User: The target is probable prefoldin subunit 2 from Schizosaccharomyces pombe, and the binder is an antibody Fv.

Target sequence: MAEQPSRQQILQTQYNSYKSRLQQIAQKIVDLETDADEHKLVMDTLNSMDNNRRCFRMIHGVLVERTVGTVVPILKTTQEGIQTAMNGLLDQYKQLEAEFQKFQKDNKIQVVRQ

Starting design: VH: EVQLVQSGAEVKKPGASVKVSCKASGYIFLIFPIHWVRQAPGQGLEWIGYIRPVNSKKTYRRKFQGRVTMTADTSTSTVYMELSSLRSEDTAVYYCARKVGLSITESALAYWGQGTLVTVSS VL: DVQVTQSPSSLSASVGDRVTITCRSSQSLLYSNNKNLLSWYLHKPGKAPQLLIYEGSTRASGVPDRFSGSGSGTDFTLTISSLQPEDFATYYCQQSYSSPWTFGQGTKVEIK

A model of the two together, with the target as the first chain:
């Protein structure tokens, strides 16, 4: 008969999993906010340039040659996609946080500060 | 409901340091930056900078760089702002604040702490 | 740094008056989604600032509809359509387009 994990071991693993997953979602949201700020800076620079000027985009680690006139609309669409992704992650965070709170309540877990 | 509760008033001598706390509740602490704004007597509002709690990334207004330090304690949902080498012109009410939302255009400061008076006198 | 300058620095008005305050930015605050990174605050002594308007014209939650923001790019206006007793305060505009974030010098609205 294989040894079963103790109830405390199971709860600790689940608790740590919730904490880790919440932290990962929070970090992804902040990473997307950082990306949005970077896109804003690039768009501010390009908006002062001629549409026919050459520029390069980094796409999955590859530089692709473009013109300003073709890049600006792409950056605007990307910016909108970042916002949508952030909102989706925020909803996921709220749902997971509610599950975590329910998990803690159902198992009578109290978080104490040392 | 979003709440930001600050530590009490401080009286300091020139050359000392002050550390003001801001305890947050009612929202996702890790995700939203906390901004600091001050108002000296008879003066307007002055932005100091912000900290992101998830990674402790900070941005300070240049005039405060080298004198200000912001930290976050995620276990207590508390941000701290420390201002060193105090001068009489640092006498002000210091506020912590949070943005409306996370989108670039939701950057206005919607939620404010009650303020902390810091008085620097010899 | 982006500067925002308010006008007037102070004004006297009576309850019921229409009040306008202007804010001029040293560069455009219009973002690519056609919203402006310009906000308006009300500030009374002993209290925290209160957000009134953000995105140039969006009214913050709980703010009465007598407050409106207008303008775009570099020129913005806060309008109070019918001044109430609780509206005597100092008003600030603020840009959040680029770091450092900057506030206008303030407009004090006083009882006539």
């Amino acid at each position: 008969m294989a040894e079963q994990p103790s109830r405390q071991q199971i709860l600790q693993t689940q608790y740590n999993s919730y904490k880790s997953r919440l932290q990962q979602i929070a970090q992804k949201i902040v990473d997307l906010e950082t990306d949005a700020d970077e896109h804003k800076l690039v768009m501010d620079t390009l908006n002062s340039m001629d549409n026919n000027r050459r520029c390069f985009r980094m796409i999955h680690g590859v530089l692709v040659e473009r013109t300003v006139g073709t890049v600006v609309p792409i950056l605007k669409t990307t910016q909108e996609g970042i916002q949508t992704a952030m909102n989706g992650l925020l909803d996921q965070y709220k749902q997971l946080e509610a599950e975590f709170q329910k998990f803690q309540k159902d198992n009578k877990i109290q978080v104490v500060r040392q | 409901e979003v709440q930001l509760v600050q530590s009490g008033a401080e009286v300091k001598k020139p050359g000392a340091s002050v550390k003001v706390s801001c305890k947050a509740s009612g929202y996702i602490f890790l995700i939203f930056p906390i901004h600091w704004v001050r108002q000296a007597p008879g003066q307007g509002l002055e932005w100091i900078g912000y900290i992101r709690p998830v990674n402790s990334k900070k941005t300070y207004r240049r005039k405060f760089q080298g004198r200000v330090t912001m930290t976050a304690d995620t276990s207590t949902s508390t941000v701290y702002m420390e201002l060193s080498s105090l001068r009489s012109e640092d006498t002000a009410v210091y506020y912590c604040a949070r943005k409306v939302g996370l989108s670039i255009t939701e950057s206005a400061l919607a939620y404010w702490g009650q303020g902390t008076l810091v008085t620097v006198s010899s | 740094d982006v500067q925002v300058t308010q006008s007037p620095s102070s004004l006297s008005a009576s309850v019921g008056d229409r009040v306008t305050i202007t804010c001029r930015s040293s560069q455009s605050l219009l973002y690519s989604n056609n919203k402006n990174l310009l906000s308006w605050y009300l500030h009374k002594p002993g209290k925290a600032p209160q957000l009134l308007i953000y995105e140039g014209s969006t009214r913050a939650s709980g703010v009465p509809d007598r407050f409106s923001g207008s303008g775009s790019g570099t020129d913005f206006t806060l309008t109070i359509s019918s001044l109430q007793p609780e509206d005597f305060a100092t008003y600030y505009c603020q840009q959040s387009y680029s770091s450092p974030w900057t506030f206008g010098q303030g407009t004090k609205v006083e009882i006539k």

What is the site like?

Reply: It is a helical surface. In the starting model, VH I28, L30 and I31 cover target A26, I29 and Y93, while other loop residues reach the charged target residues E33, D37, K40 and D44. Numbering is sequential along each chain. All structures and changes in binding here are computed, not measured.

User: The first step combines VH P33→A, K57→Q and I104→P with VL W101→Y. Only I104 has steady contacts, with target A36 and K40. Does this improve or worsen binding?

Reply: It worsens predicted binding, so the start remains the running best. VH P104 only grazes target A36 and Q83. Lost packing may contribute, though the substitutions cannot be separated.

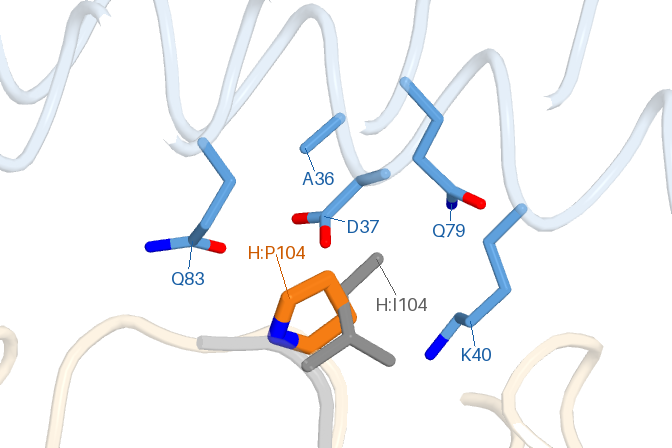
VH I104→P near target A36, K40 and Q83, with the old side chain gray, the new one orange and target residues blue. Dashes in these pictures mark polar contacts in a single prediction; the text follows the consensus of the predictions, so the two can differ.

User: Next come VH E106→Q and L109→F with VL N33→S and W101→Y, all at positions without steady target contact. Choose one label: beneficial, detrimental or neutral.

Reply: Neutral in the prediction, and none is kept. The new residues also stay off the target. Elsewhere, gains such as VH I31 meeting target V30 may offset losses such as the salt bridge from VH K99 to target E33.

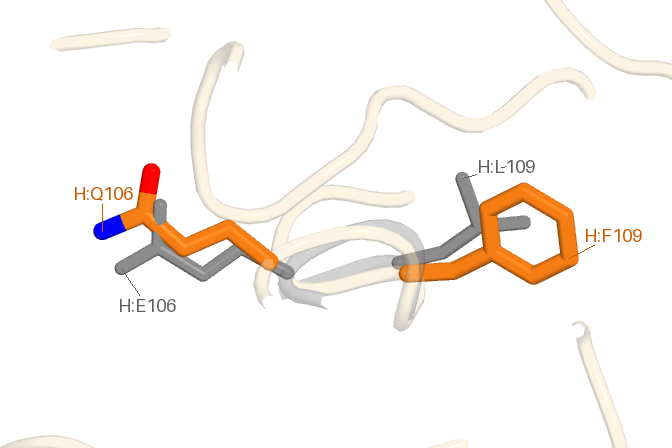
VH E106→Q and L109→F, with no target residue close enough to draw.

User: VH R52 forms salt bridges with target E33 and D37. Is the R52→N variant a poorer binder than the running best?

Reply: Yes, it is predicted to be poorer and is dropped. No reliable pose emerges, but a short, neutral asparagine plausibly cannot replace arginine's reach to those acids.

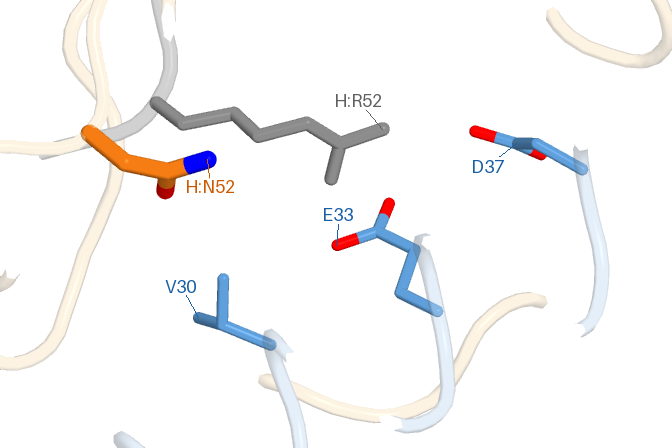
VH R52→N beside target V30, E33 and D37.

User: Rate VH I28→L, R52→H and I104→L together. I28 rests on target Y93, R52 pairs with target E33 and D37, and I104 lies against target A36 and K40.

Reply: Beneficial, most likely, by the prediction, and this becomes the running best. VH L28 adds target K94 to its contacts, and VH L104 adds target Q79. VH H52 trades the salt bridges for packing against target V30 and a hydrogen bond to E33. Its polar ring may suit this boundary between nonpolar and acidic surface, but no single substitution can take the credit.

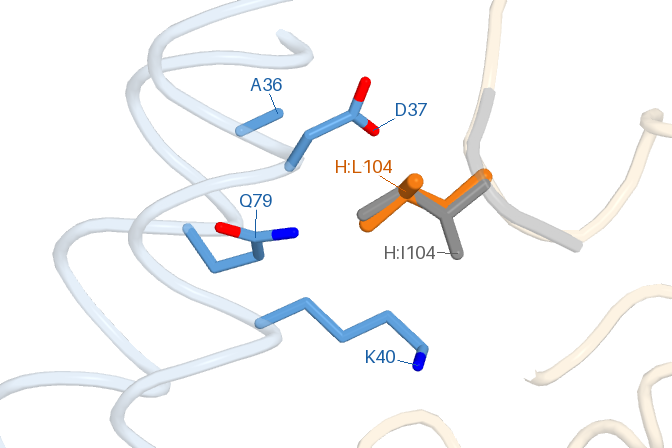
VH I104→L beside target A36, D37, K40 and Q79.

User: Consider VH P33→R, V54→T and L102→H. P33 brushes target E33, V54 covers target A26, Q27 and V30, and L102 meets target L90. Does this step raise, lower or preserve binding?

Reply: It preserves predicted binding, and the running best stands. VH R33 forms salt bridges with target E33 and D37, VH T54 adds a backbone hydrogen bond to target Q23, and VH H102 adds target M86. However, VH K99 loses its bridge to target E33, so one cation may simply replace another.

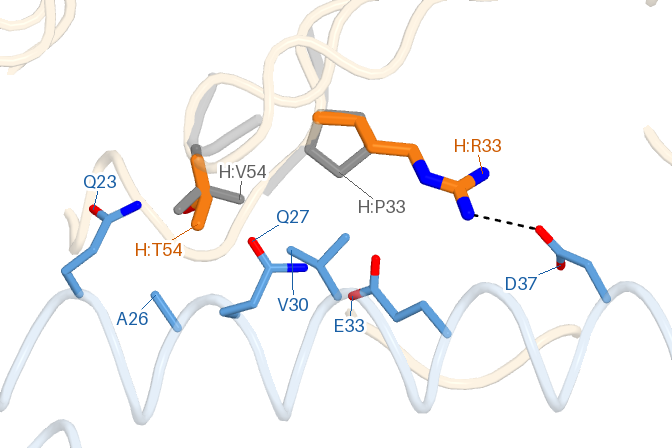
VH V54→T and P33→R with target Q23, A26, Q27, V30, E33 and D37.

User: Now VH L28→I and H52→R join VL P100→L and W101→L. VH L28 touches target Y93 and K94, VH H52 touches target V30 and E33, and the VL pair has no steady contact. Does the variant gain or lose affinity?

Reply: It loses a great deal of predicted affinity and is discarded. The pose is uncertain. Both VH substitutions restore starting residues, so the VL pair may be disturbing the shape of CDR-L3, though that is not isolated.

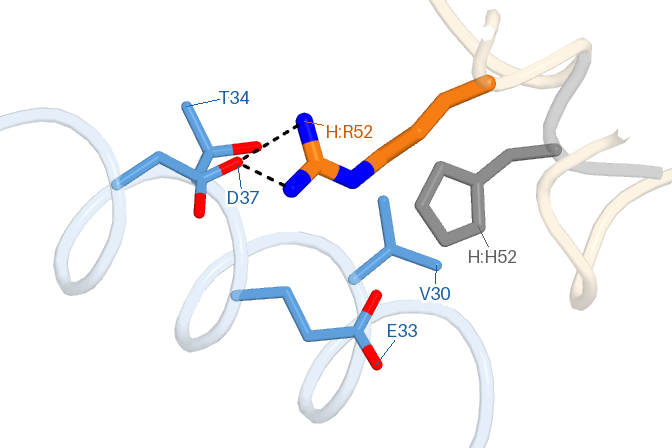
VH H52→R near target V30, E33, T34 and D37.

User: Take VH L28→I and H52→R again, from the same contacts, with VH P33→A and S56→G. P33 skims target E33, and S56 has no steady partner. Does this improve or worsen binding?

Reply: It worsens computed binding and is not kept. VH R52 regains its salt bridges to target E33 and D37, and VH I28 holds target Y93, but VH I31 loses that tyrosine. The restored bridges apparently do not outweigh the other changes.

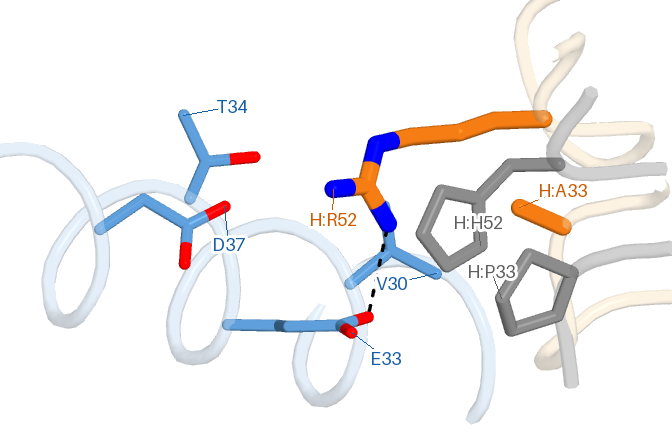
VH H52→R and P33→A near target V30, E33, T34 and D37.

User: Label VH L28→I, S56→D, L104→K and T105→S as beneficial, detrimental or neutral. L28 contacts target Y93 and K94, L104 contacts target A36, K40 and Q79, and the others touch nothing consistently.

Reply: Beneficial, as modelled, and all four enter the running best. The pose shifts, and VH K104 makes a backbone hydrogen bond to target D37. VH L102 and S103 engage target E33, while VH H52 lets go of target V30 and E33. Target Y93 keeps VH I28 and exchanges VH I31 for L30. Lysine may suit the acidic neighborhood, although it shows no salt bridge and arrives with other substitutions.

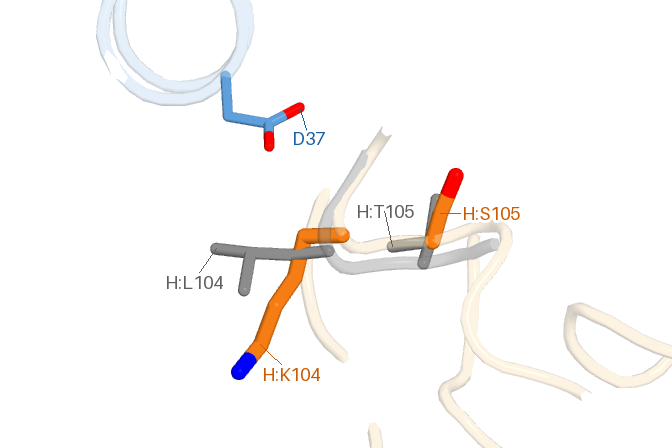
VH L104→K and T105→S near target D37, with the old binder laid onto the new pose.

User: VH K104 now has that backbone bond to target D37. Is the K104→Y variant a poorer binder than the running best?

Reply: Yes, far poorer in the prediction, so lysine stays. The tyrosine lies against target A36, D37 and K40 and hydrogen-bonds to D37 and Q83. Yet the pose shifts, and VH L30 loses target A26 and Y93. Fitting the ring may cost packing elsewhere, and the lost positive charge may matter too.

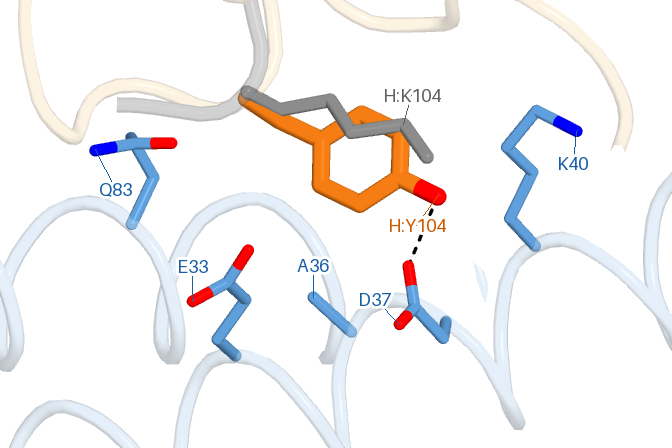
VH K104→Y with target A36, D37, K40 and Q83, the old binder overlaid on the new pose.

User: Rate VH P33→A alone. The proline has no steady target contact.

Reply: Harmful, most likely, according to the prediction, so proline stays. Alanine makes no steady contact either, while VL S32 loses its hold on target D44. The local contacts do not explain this result; an effect on loop shape is possible.

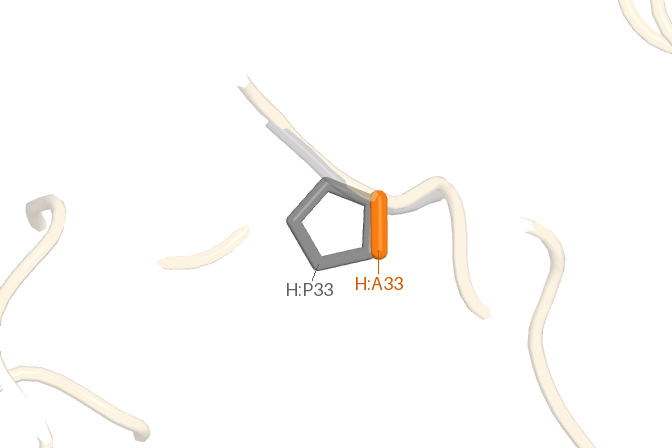
VH P33→A, with no target residue near enough to show.

User: Consider VH L30→E and S103→A with VL N33→Y. L30 sits against target A26 and Y93, S103 has a backbone hydrogen bond to target E33, and N33 touches target D44. Is binding raised, lowered or preserved?

Reply: Predicted binding is lowered, and the step is dropped. In a different pose, VH E30 hydrogen-bonds to target Q23, VH A103 meets target L90, and VL Y33 has no steady partner. A carboxylate probably fits poorly on the patch that leucine covers, though it is not tested alone.

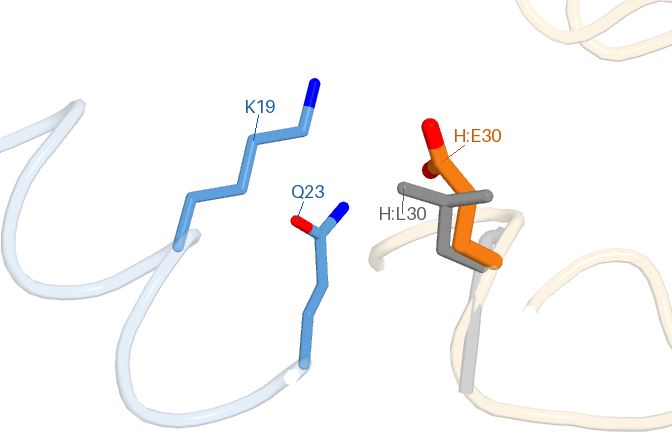
VH L30→E near target K19 and Q23, with the old binder laid onto the new pose.

User: Next are VH I28→W and L30→V with VL Y31→R and N33→Y. I28 and L30 share target Y93, L30 also meets target A26, Y31 grazes target D37 and L41, and N33 touches target D44. Is affinity gained or lost?

Reply: Predicted affinity falls sharply, and nothing is kept. With no dependable pose, contacts cannot explain it. Resizing both side chains at target Y93 might spoil their fit, but the VL substitutions could also be responsible.

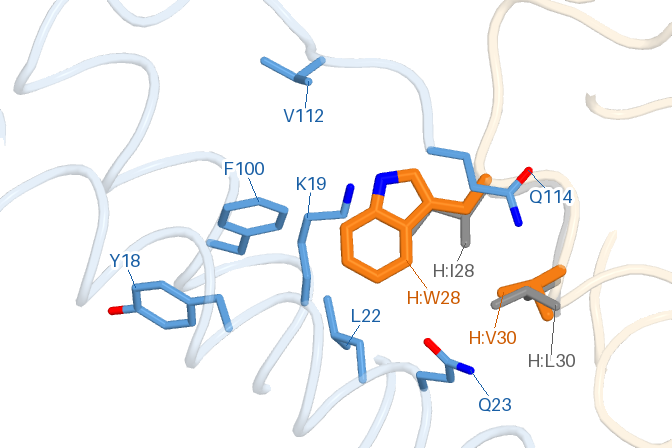
VH I28→W and L30→V near target Y18, K19, L22 and Q23, the old binder overlaid on the new pose.

User: VL N33 rests against target D44. Does N33→S alone improve or worsen binding?

Reply: It improves predicted binding slightly and joins the running best. Serine makes only glancing contact with target D44, so a smaller polar side chain may sit more easily beside that acid.

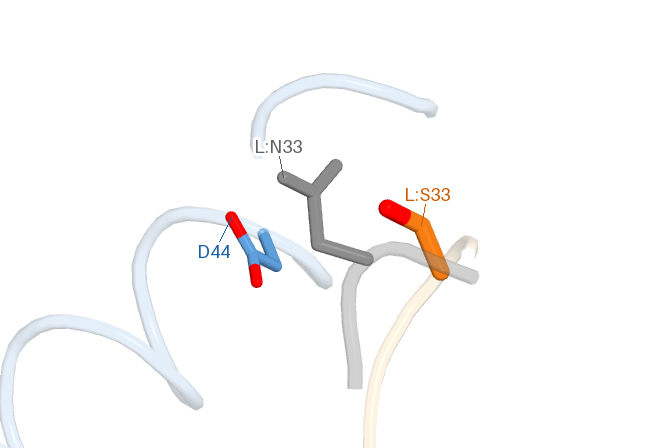
VL N33→S beside target D44.

User: Choose beneficial, detrimental or neutral for VH P33→A, K99→R and K104→I with VL S33→N. K104 has its backbone bond to target D37, S33 brushes target D44, and the others lack steady contacts.

Reply: Detrimental, and strongly so in the prediction; the running best holds. VH R99 forms a salt bridge with target E33, and VH I104 contacts target A36 and Q83 instead of D37. As with tyrosine at VH 104, the pose shifts, VH L30 loses target Y93, and VH V54 loses its backbone bond to target Q23. The parallel suggests that removing lysine contributes.

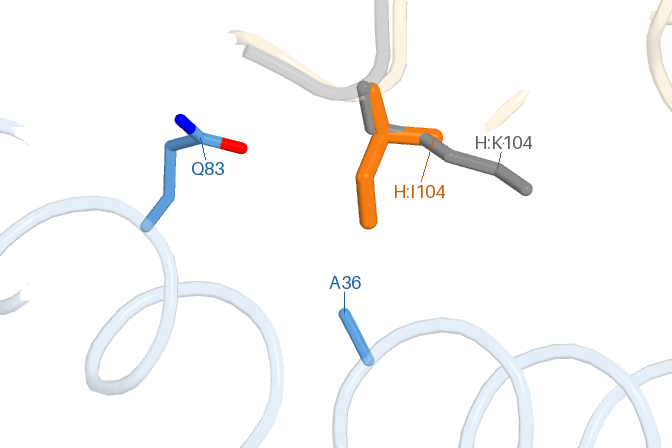
VH K104→I near target A36 and Q83, with the old binder laid onto the new pose.

User: VH P33→A, D56→S and K57→Q all replace residues without steady target contact. Is this variant a poorer binder than the running best?

Reply: No, it is predicted to be equivalent, and is not adopted. The new residues stay off the target, while target R113 gains a salt bridge with VH D73 and loses a hydrogen bond with VH Y80. The cost of P33→A thus seems to depend on its companions.

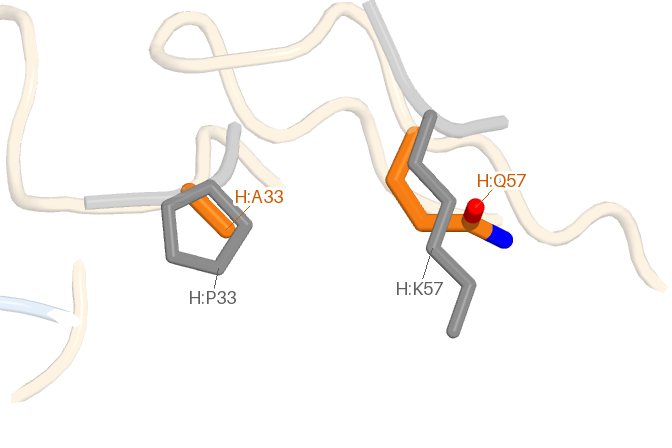
VH P33→A and K57→Q, with no target residue close enough to draw.

User: Rate VH K99→R, V100→P and K104→R with VL G56→A. Only K104 has a steady contact, its backbone bond to target D37.

Reply: Neutral, most likely, as computed, so the running best is unchanged. VH R104 keeps that bond and also leans against target D37, consistent with this position favoring a long, positive side chain.

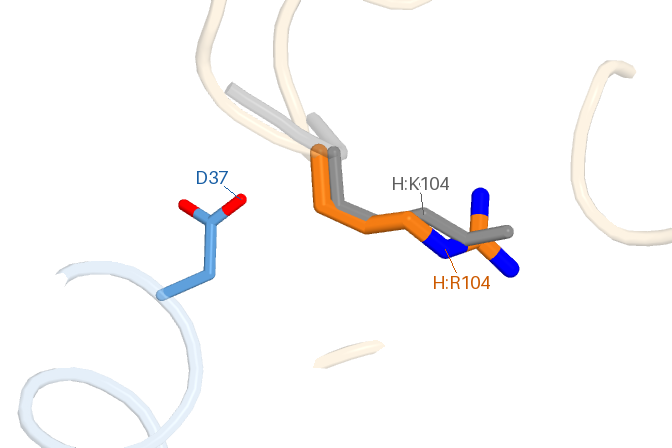
VH K104→R beside target D37.

User: Consider VH I31→W, where isoleucine nestles against target A26, I29 and V30. Does it raise, lower or preserve binding?

Reply: It lowers predicted binding greatly, so isoleucine stays. No trustworthy pose results. The likely reason is that tryptophan is too bulky to lie so close to the helix.

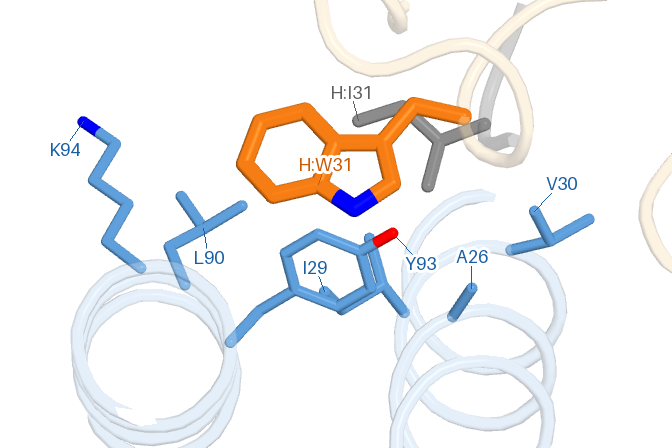
VH I31→W among target A26, I29, V30, L90, Y93 and K94.

User: Which design is best overall, and what does this target want from a binder?

Reply: The best carries VH R52→H, S56→D, I104→K and T105→S with VL N33→S. It is predicted to bind far better than the start, with a confidently modelled interface.

Final design: VH: EVQLVQSGAEVKKPGASVKVSCKASGYIFLIFPIHWVRQAPGQGLEWIGYIHPVNDKKTYRRKFQGRVTMTADTSTSTVYMELSSLRSEDTAVYYCARKVGLSKSESALAYWGQGTLVTVSS VL: DVQVTQSPSSLSASVGDRVTITCRSSQSLLYSSNKNLLSWYLHKPGKAPQLLIYEGSTRASGVPDRFSGSGSGTDFTLTISSLQPEDFATYYCQQSYSSPWTFGQGTKVEIK

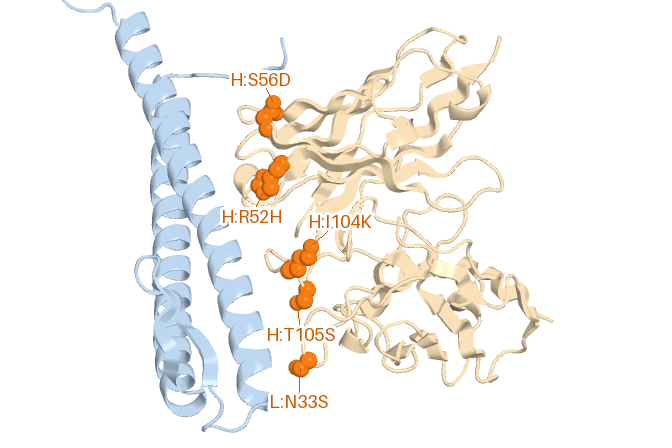
The whole final complex, with the target pale blue, the binder pale orange and side chains that differ from the start as orange spheres.

The predictions favor medium-sized aliphatic side chains at VH 28, 30 and 31, covering target A26, I29, V30 and Y93, with VH V54 alongside at target Q23, A26 and Q27. Along the acidic stretch, VH L102 rests on target E33, and lysine is favored at VH 104 beside target D37, with arginine apparently tolerated. Near target D44, VL S32 makes the contact, and serine is slightly preferred to asparagine at VL 33. The framework also takes part, though untested by substitution: VH S75 hydrogen-bonds to target Y15 and K19, and VH Y80 to target R113.

The predictions argue against tryptophan at VH 31, tyrosine at VH 104, asparagine at VH 52 and alanine alone at VH 33. Combined steps also cast doubt on an acid at VH 30 and a return to isoleucine at VH 104. Overall, they favor preserving the fit of the aliphatic patch over adding local contacts that displace it.